Scientist: A helical glutamate on the target meets two of our nanobody's loops at once. The target is the V-type ATP synthase beta chain from Nitrososphaerota: MSLSRLMKDGIGEGSTRADHGEISNQVYDAYSRAQEVRALAGIVGKAGLTEIDLKYMDVGDVFENEFLTQATDENRNIEETLGILWKIVSKLPKNEITKIKDKYVDQYYKEE

The starting binder, numbered sequentially rather than by an antibody scheme, is: QVQLVESGGGLVQAGGSLRLSCAASGFTYSIAVTHWYRQAPGKEREWVAAILSSSGSTHYADSVKGRFTISRDNAKNTVYLQMNSLKPEDTAVYYCNVVALAGPRDFIDYWGQGTQVTVSA

Backbone model:
């Protein structure tokens, strides 16, 4: 099962929220970049990484631990799923969030 | 089939420049990072530079910072190493290494055959 399908399978059938496609794409890209940073870290060590690279690594860890670990839980509804995805993306500075319309970032981005 | 083909090596005098190329083909997995390594006779293989596929972020060994530049042409699926201000100690076989993602945290290394760089005094 591809990562893209796994993210969509967590939502299930029926209606979805307007931002679902965009947040899914942003998280997918962030996770892909997290994995590239992990591959680099294996050679240069964490000390050789940039600050933004470290943030992407953190995003990757949170995605695995909080989203992927719970993706098989059939009790998760759409609001819970999108809430987790927004928590993950909100670990990045807003200027890294390039695949989501400003109106959704204004509404859902979590400053904490 | 996966192929990495290095080119651009040769003989150059100290202070000169060379541009190495690493052309990648046949990959079914996503490329995560491309590295350059080098190996001088009688020495262990040494990491030189890296470029991340998605961000384009670049990283260098201290011994080459300010003299070497790694770059990528996505249209040609080719990574370059521009080597300036070359010194005799840069003499080595230079290898292209691609790290690909086969799955989450599942990395596969691919290596080219190498290209010889010789820097004369």
């Amino acid at each position: 099962m591809s990562l893209s399908r796994l993210m969509k399978d967590g939502i299930g059938e029926g209606s979805t929220r307007a931002d679902h496609g965009e947040i899914s794409n942003q998280v997918y890209d962030a996770y892909s970049r997290a994995q590239e940073v992990r591959a680099l870290a294996g050679i240069v060590g964490k000390a050789g990484l940039t600050e933004i690279d470290l943030k992407y690594m953190d995003v990757g860890d949170v995605f695995e631990n909080e989203f992927l670990t719970q993706a098989t839980d059939e009790n998760r509804n759409i609001e819970e799923t999108l809430g987790i995805l927004w928590k993950i993306v909100s670990k990045l500075p807003k200027n890294e969030i390039t695949k989501i319309k400003d109106k959704y970032v204004d509404q859902y981005y979590k400053e904490e | 089939q996966v192929q990495l083909v290095e080119s651009g090596g040769g003989l150059v005098q100290a202070g000169g420049s060379l541009r190495l190329s690493c052309a990648a083909s046949g990959f079914t997995y996503s490329i995560a990072v491309t590295h350059w390594y080098r190996q001088a006779p009688g020495k262990e293989r040494e990491w030189v530079a890296a470029i991340l596929s998605s961000s384009g972020s670049t990283h260098y060994a201290d011994s080459v910072k300010g003299r070497f530049t790694i770059s990528r042409d996505n249209a040609k699926n080719t990574v370059y190493l521009q080597m300036n201000s070359l010194k005799p100690e840069d003499t080595a076989v230079y290898y292209c290494n691609v790290v690909a993602l086969a799955g989450p945290r599942d990395f596969i290394d691919y290596w080219g055959q190498g290209t010889q760089v010789t820097v004369s005094a």

Colleague: That is target Glu36, against CDR1 and CDR2. Nearby, target Ala39, Leu40, Ile43 and Val44 form a hydrophobic patch. All structures and binding outcomes here are computed, with no experiment behind them.

Scientist: Take glycine in place of Ser53, lysine in place of Ser54 and leucine in place of Ser55, in CDR2. Ser53 grazes target Glu36, Ser54 hydrogen-bonds to it, and Ser55 rests on target Arg33. Does this mutant bind more or less avidly?

Colleague: Far less avidly, the prediction suggests. No reliable pose emerges, so contacts cannot identify the culprit. The starting design remains the parent.

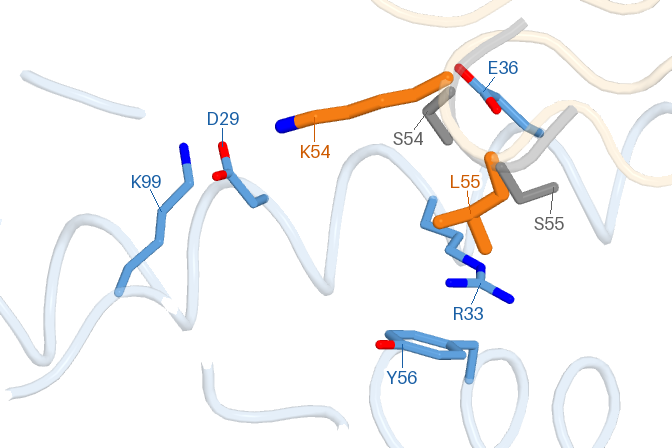
Lysine in place of Ser54 and leucine in place of Ser55, overlaid on the parent's pose near target Arg33 and Glu36, with old side chains gray, new ones orange and target residues blue. These views use one predicted model apiece and draw its polar contacts as dashes; only those that persist from model to model count as bonds in the text.

Scientist: Consider asparagine in place of Ile31, methionine in place of Pro104 and aspartate in place of Arg105. Ile31 brushes target Glu36, Pro104 brushes target Tyr31 and Gln35, and Arg105 forms salt bridges with target Asp61 and Glu64. Is complex formation favoured?

Colleague: Strongly disfavoured in the model, with no dependable placement to explain why. We keep the parent.

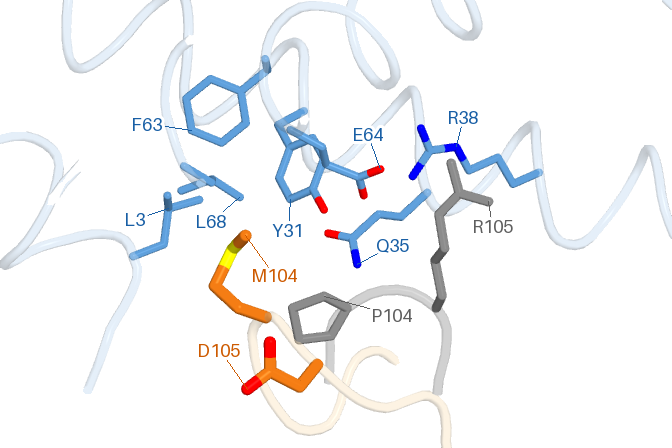
Methionine in place of Pro104 and aspartate in place of Arg105, with target Tyr31, Arg38 and Glu64.

Scientist: In CDR3, Phe107 lies against target Arg38 and Ala39. True or false: tyrosine in place of Phe107 strengthens binding.

Colleague: True, predicted binding improves. The ring now lies on target Gln35 and Ala39, and a hydrogen bond to the Gln35 backbone probably helps. This becomes the parent.

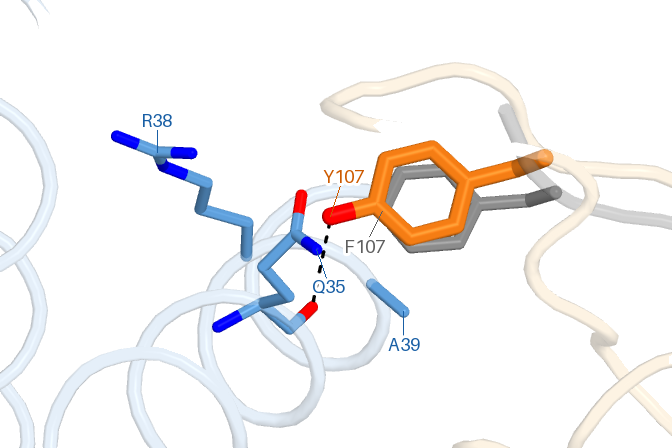
Tyrosine in place of Phe107, with target Gln35, Arg38 and Ala39.

Scientist: Binder Ser54 has both side-chain and backbone hydrogen bonds with target Glu36. How does valine in place of Ser54 compare?

Colleague: It is expected to bind comparably. Valine keeps the backbone bond and nestles against target Ser32, Arg33 and Glu36, perhaps offsetting the missing hydroxyl. The parent stays.

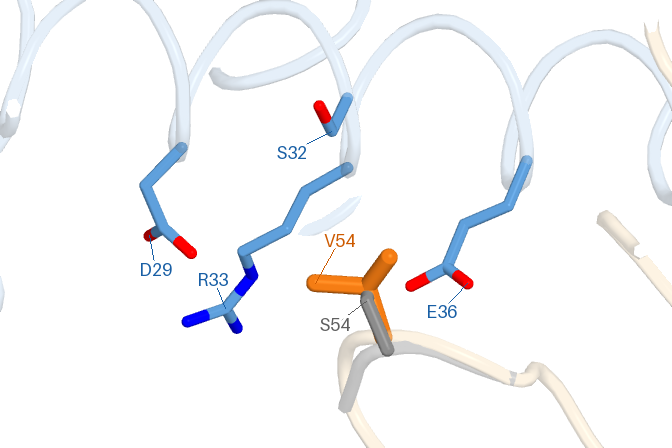
Valine in place of Ser54, with target Ser32, Arg33 and Glu36.

Scientist: Explain what threonine in place of Ser53, tyrosine in place of Ser55 and valine in place of Leu101 do. The old residues meet target Glu36, through a backbone hydrogen bond, Arg33 and Gln35, respectively.

Colleague: They enhance modelled binding, and all three carry forward. Tyr55 spans target Arg33, Val37 and Tyr56, and both it and binder Ala32 gain backbone bonds to Glu36. Thr53 only skims Glu36, Val101 retains Gln35, and binder Ser54 and Tyr107 each lose a hydrogen bond. The broad ring at 55 may drive the gain, though this mutant doesn't isolate it.

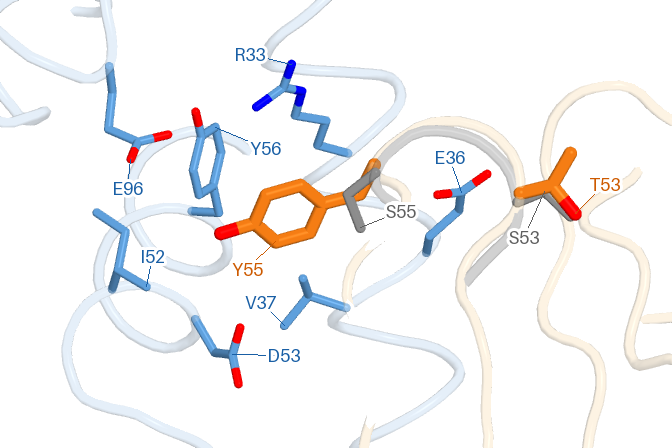
Tyrosine in place of Ser55 and threonine in place of Ser53, with target Arg33, Glu36, Val37 and Tyr56.

Scientist: With phenylalanine in place of Val101, which touches target Gln35 from CDR3, is binding more or less avid?

Colleague: Much less avid, by prediction. The ring reaches target Gln35 and Ala39, but binder Tyr55 loses its hold on target Glu36, Val37 and Tyr56. Extra bulk in one loop may displace another. Valine stays.

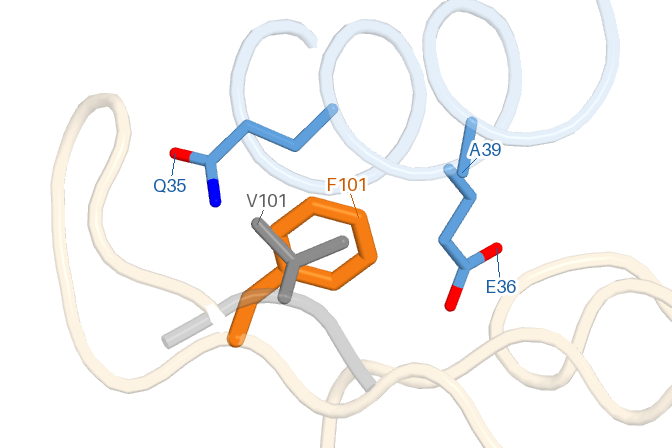
Phenylalanine in place of Val101, with target Gln35, Glu36 and Ala39.

Scientist: Take leucine in place of Tyr55, which covers target Arg33, Val37 and Tyr56, and serine in place of Gly103, which skims target Gln35. Is the complex favoured or disfavoured?

Colleague: Disfavoured, as computed, so neither is kept. Of those three partners Leu55 retains only Tyr56, while Ser103 still hardly meets Gln35. Leucine probably covers too little surface, although losing glycine's flexibility could contribute.

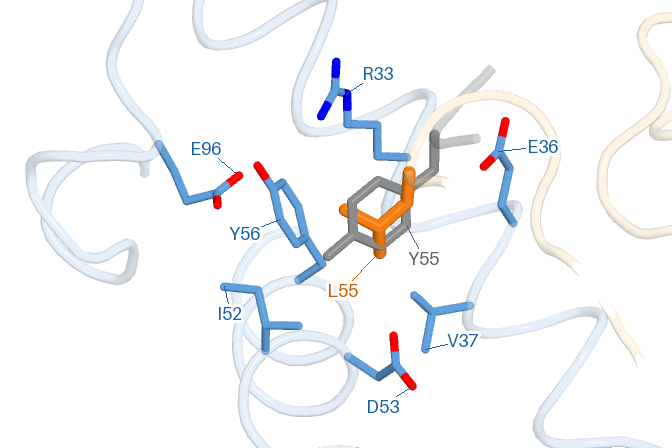
Leucine in place of Tyr55, with target Arg33, Val37 and Tyr56.

Scientist: Binder Tyr107 now rests just on target Ala39. True or false: phenylalanine in place of Tyr107 strengthens binding.

Colleague: False; predicted binding gets weaker, although phenylalanine touches target Arg38 and Ala39. The parent already lacks tyrosine's earlier hydrogen bond, so the contacts don't explain this. Tyrosine stays.

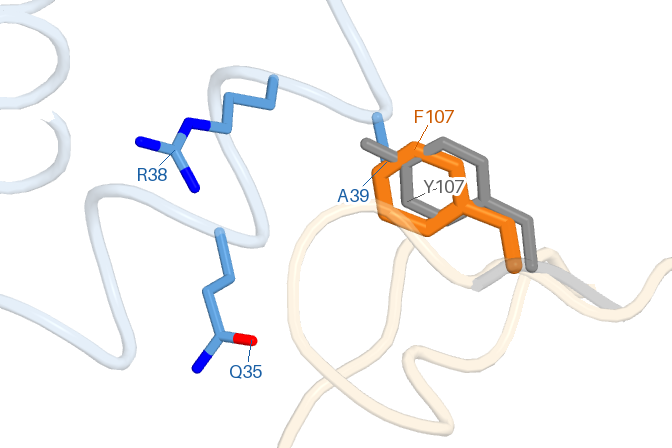
Phenylalanine in place of Tyr107, with target Gln35, Arg38 and Ala39.

Scientist: How does a mutant with alanine in place of Val33 and leucine in place of Val99 compare? Val33, in CDR1, presses on target Glu36; Val99, in CDR3, grazes target Ala39.

Colleague: It is predicted to bind far worse than the parent, which we retain. Ala33 makes no lasting contact, Leu99 adds none, and binder Ile31 and Ala32 lose contacts with Glu36. Shrinking position 33 may leave CDR1 poorly supported.

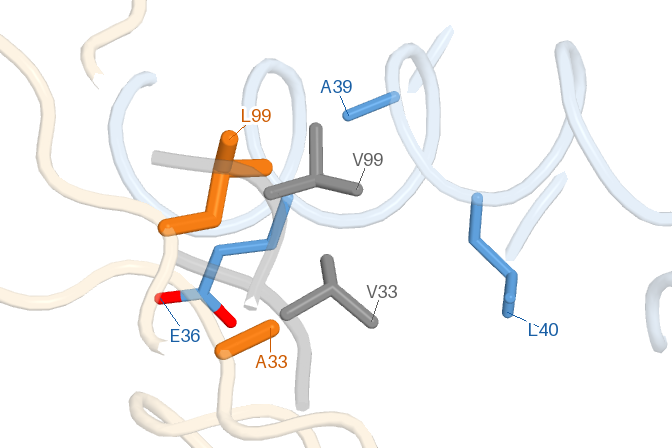
Alanine in place of Val33 and leucine in place of Val99, with target Glu36, Ala39 and Leu40.

Scientist: Explain the effect of threonine in place of Ser30, valine in place of His59 and aspartate in place of Tyr107. Ser30 brushes target Glu36, while His59 and Tyr107 sit on target Leu40 and Ala39.

Colleague: They severely impair computed binding and are dropped. Thr30 has no stable contact, Val59 keeps Leu40, and Asp107 scarcely reaches Ala39. A short, charged side chain probably suits that nonpolar spot poorly, but the blame may be shared.

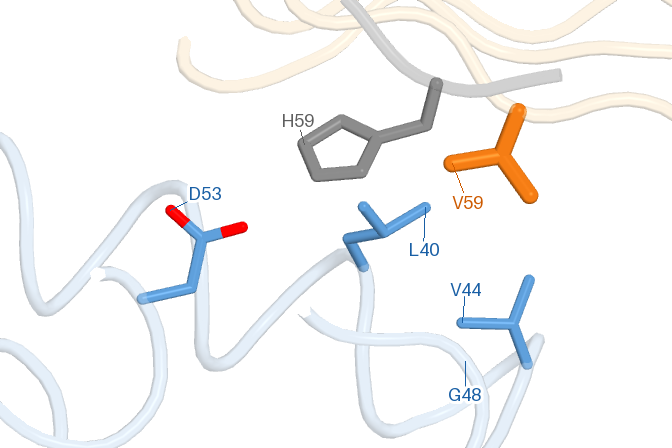
Valine in place of His59, with target Leu40, Val44 and Asp53.

Scientist: Take tyrosine in place of Thr53 and arginine in place of Pro104. Thr53 lightly touches target Glu36, and Pro104 skims target Tyr31, Gln35 and Glu64. Does it bind more or less avidly?

Colleague: Less avidly, the model suggests. Arg104 lies against target Glu64 and Leu68, and Tyr53 gains nothing. Binder Ile31 loses its packing and Ala32 its backbone bond, which may outweigh the additions. The parent stands.

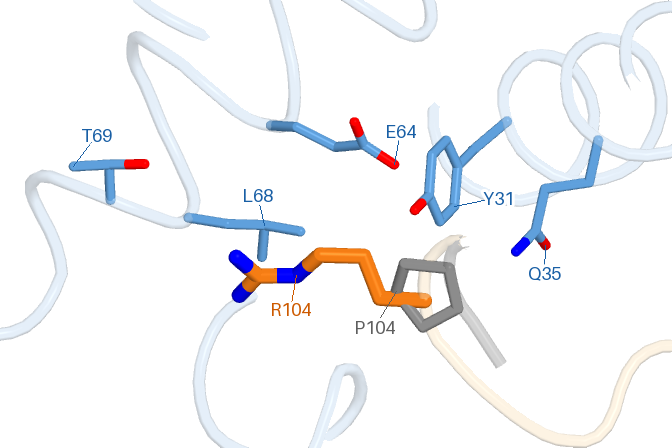
Arginine in place of Pro104, with target Glu64 and Leu68.

Scientist: Binder Arg105 pairs with target Asp61 and Glu64 but sits against the like-charged target Arg38. Is complex formation favoured by glutamate in place of Arg105?

Colleague: Neither favoured nor disfavoured, in the prediction. Glu105 makes no persistent contact, so those salt bridges may be worth little, perhaps offset by repulsion from Arg38. Arginine remains.

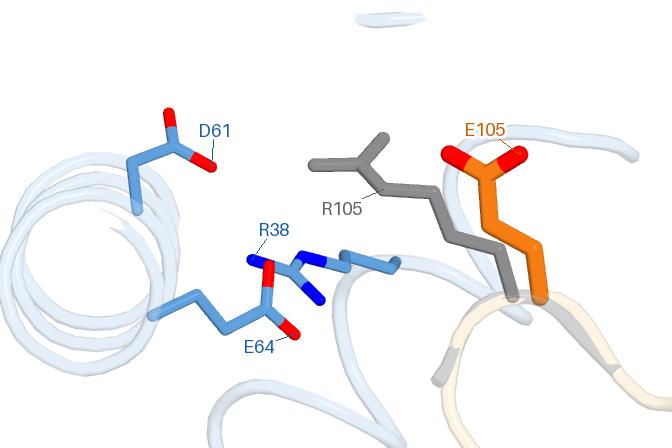
Glutamate in place of Arg105, with target Arg38, Asp61 and Glu64.

Scientist: True or false: arginine in place of Tyr55, the ring on target Arg33, Val37 and Tyr56, strengthens binding.

Colleague: False; modelled binding gets much weaker. Arginine forms salt bridges with target Asp29 and Glu96, but abandons Val37 and Tyr56 and puts positive charge beside Arg33. Ion pairs apparently cannot replace the ring's packing, so tyrosine stays.

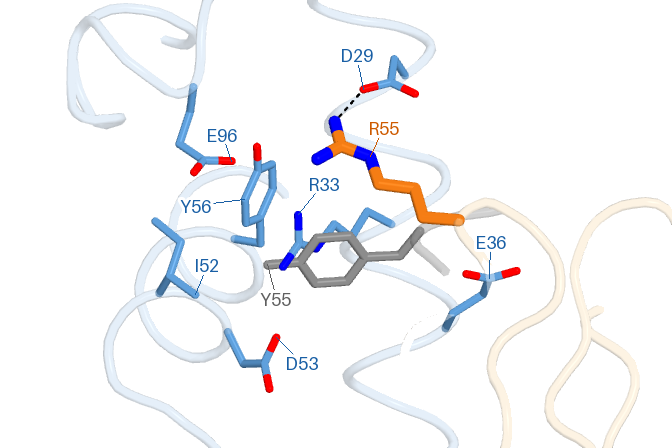
Arginine in place of Tyr55, with target Asp29, Arg33, Tyr56 and Glu96.

Scientist: How does lysine in place of Val33, which leans on target Glu36, compare with the parent?

Colleague: It is expected to bind far worse and is discarded. Without a trustworthy pose the reason is a guess, but a long, charged side chain may not fit beside the hydrophobic patch.

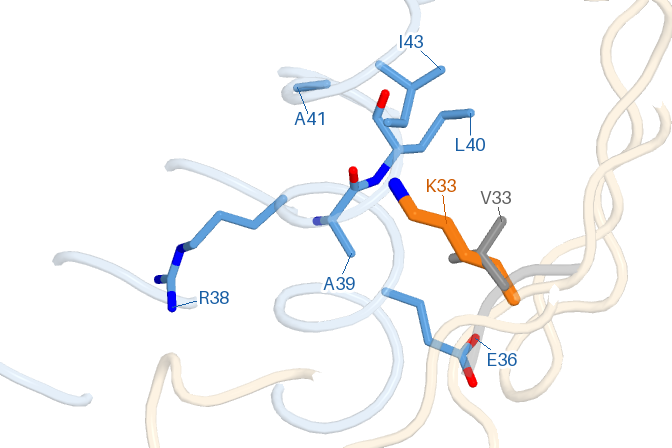
Lysine in place of Val33, overlaid on the parent's pose near target Glu36, Ala39 and Leu40.

Scientist: Explain what leucine in place of Ile31 and histidine in place of Ser54 do. Ile31 contacts target Ser32 and Glu36, and Ser54 has a backbone bond to Glu36.

Colleague: They enhance predicted binding, giving a new parent. Those contacts survive, Leu31 adds target Gln35, and His54 touches Ser32 and hydrogen-bonds to target Asp29. Binder Val33 also gains target Ala39 and Leu40, and binder His59 bonds to target Asp53. Both loops seem better seated, though neither change can be credited alone.

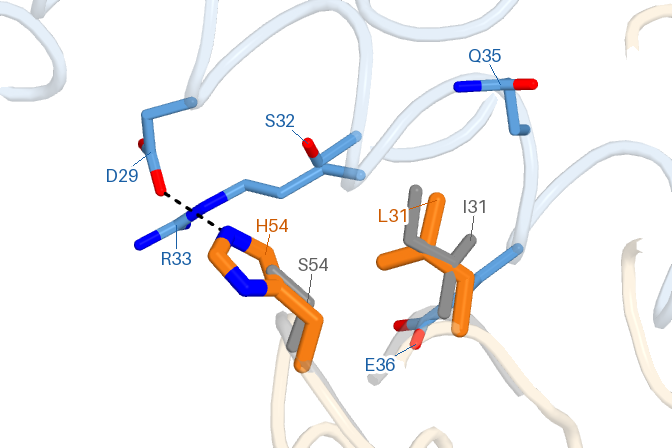
Histidine in place of Ser54 and leucine in place of Ile31, with target Asp29, Ser32, Gln35 and Glu36.

Scientist: Binder Tyr55 still lies across target Arg33, Val37 and Tyr56. Is the complex favoured or disfavoured by serine in place of Tyr55?

Colleague: Heavily disfavoured, as modelled. Serine keeps the backbone bond to target Glu36 but loses all three packing partners, suggesting that the tyrosine side chain itself matters. We keep it.

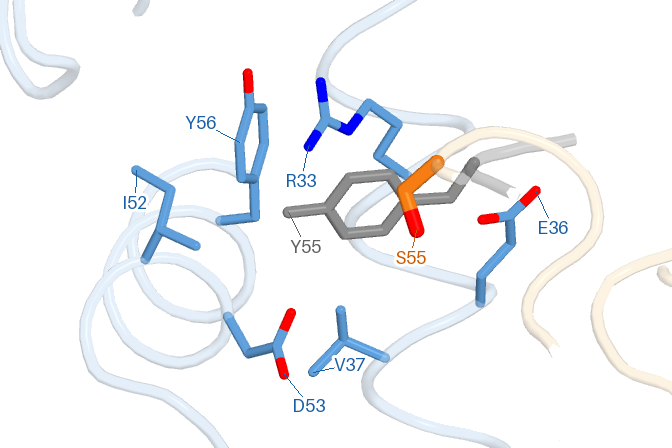
Serine in place of Tyr55, with target Arg33, Glu36, Val37 and Tyr56.

Scientist: Take tyrosine in place of Ala50, histidine in place of Thr53 and leucine in place of Tyr107. Ala50 and Thr53 graze target Leu40 and Glu36, and Tyr107 rests on target Ala39. True or false: binding strengthens.

Colleague: False; computed binding is far weaker, and the binder sits differently. Tyr50 meets target Thr69, His53 has no consistent partner, and Leu107 lands among target Leu3, Met7, Tyr28 and Leu68. The original fit may not tolerate bulk at 50 or the loss of the ring at 107. The parent stands.

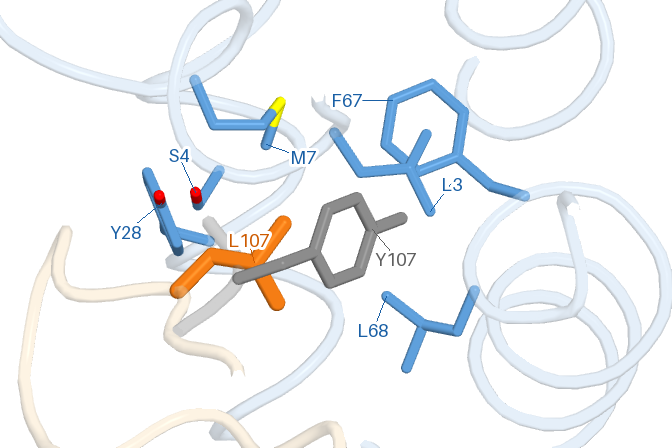
Leucine in place of Tyr107, with the parent overlaid on the new pose near target Leu3, Met7, Tyr28 and Leu68.

Scientist: Which design is best overall?

Colleague: The one carrying Leu31, Thr53, His54, Tyr55, Val101 and Tyr107. It has a confidently modelled interface and is predicted to bind far better than the start: QVQLVESGGGLVQAGGSLRLSCAASGFTYSLAVTHWYRQAPGKEREWVAAILTHYGSTHYADSVKGRFTISRDNAKNTVYLQMNSLKPEDTAVYYCNVVAVAGPRDYIDYWGQGTQVTVSA

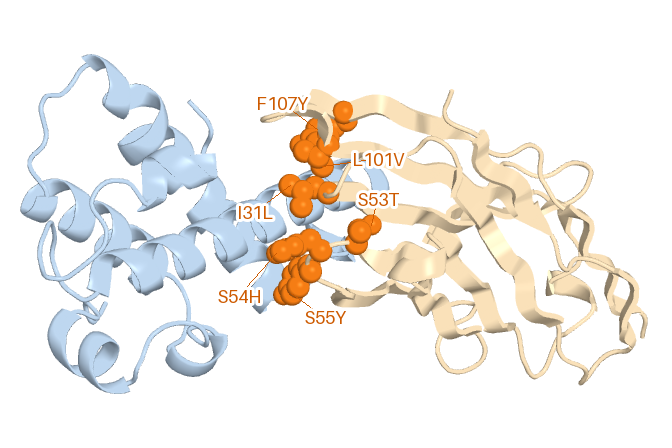
The whole final complex, with the target pale blue, the binder pale orange and side chains that differ from the start as orange spheres.

Scientist: So what does this target want from a binder?

Colleague: The predictions favour close packing around target Glu36, with backbone hydrogen bonds from binder positions 32, 54 and 55. The clearest preferences are tyrosine at 55, across target Arg33, Val37 and Tyr56, tyrosine at 107 on target Ala39, and compact valines at 33 and 101. Leucine at 31 and histidine at 54 are favoured as a pair. Binder His35, Trp47, Leu52 and His59 cover the hydrophobic patch, though none is tested alone.

The predictions argue against lysine at 33, phenylalanine at 101, and small or positively charged residues at 55. Salt bridges appear dispensable at 105 and a poor exchange for aromatic packing at 55.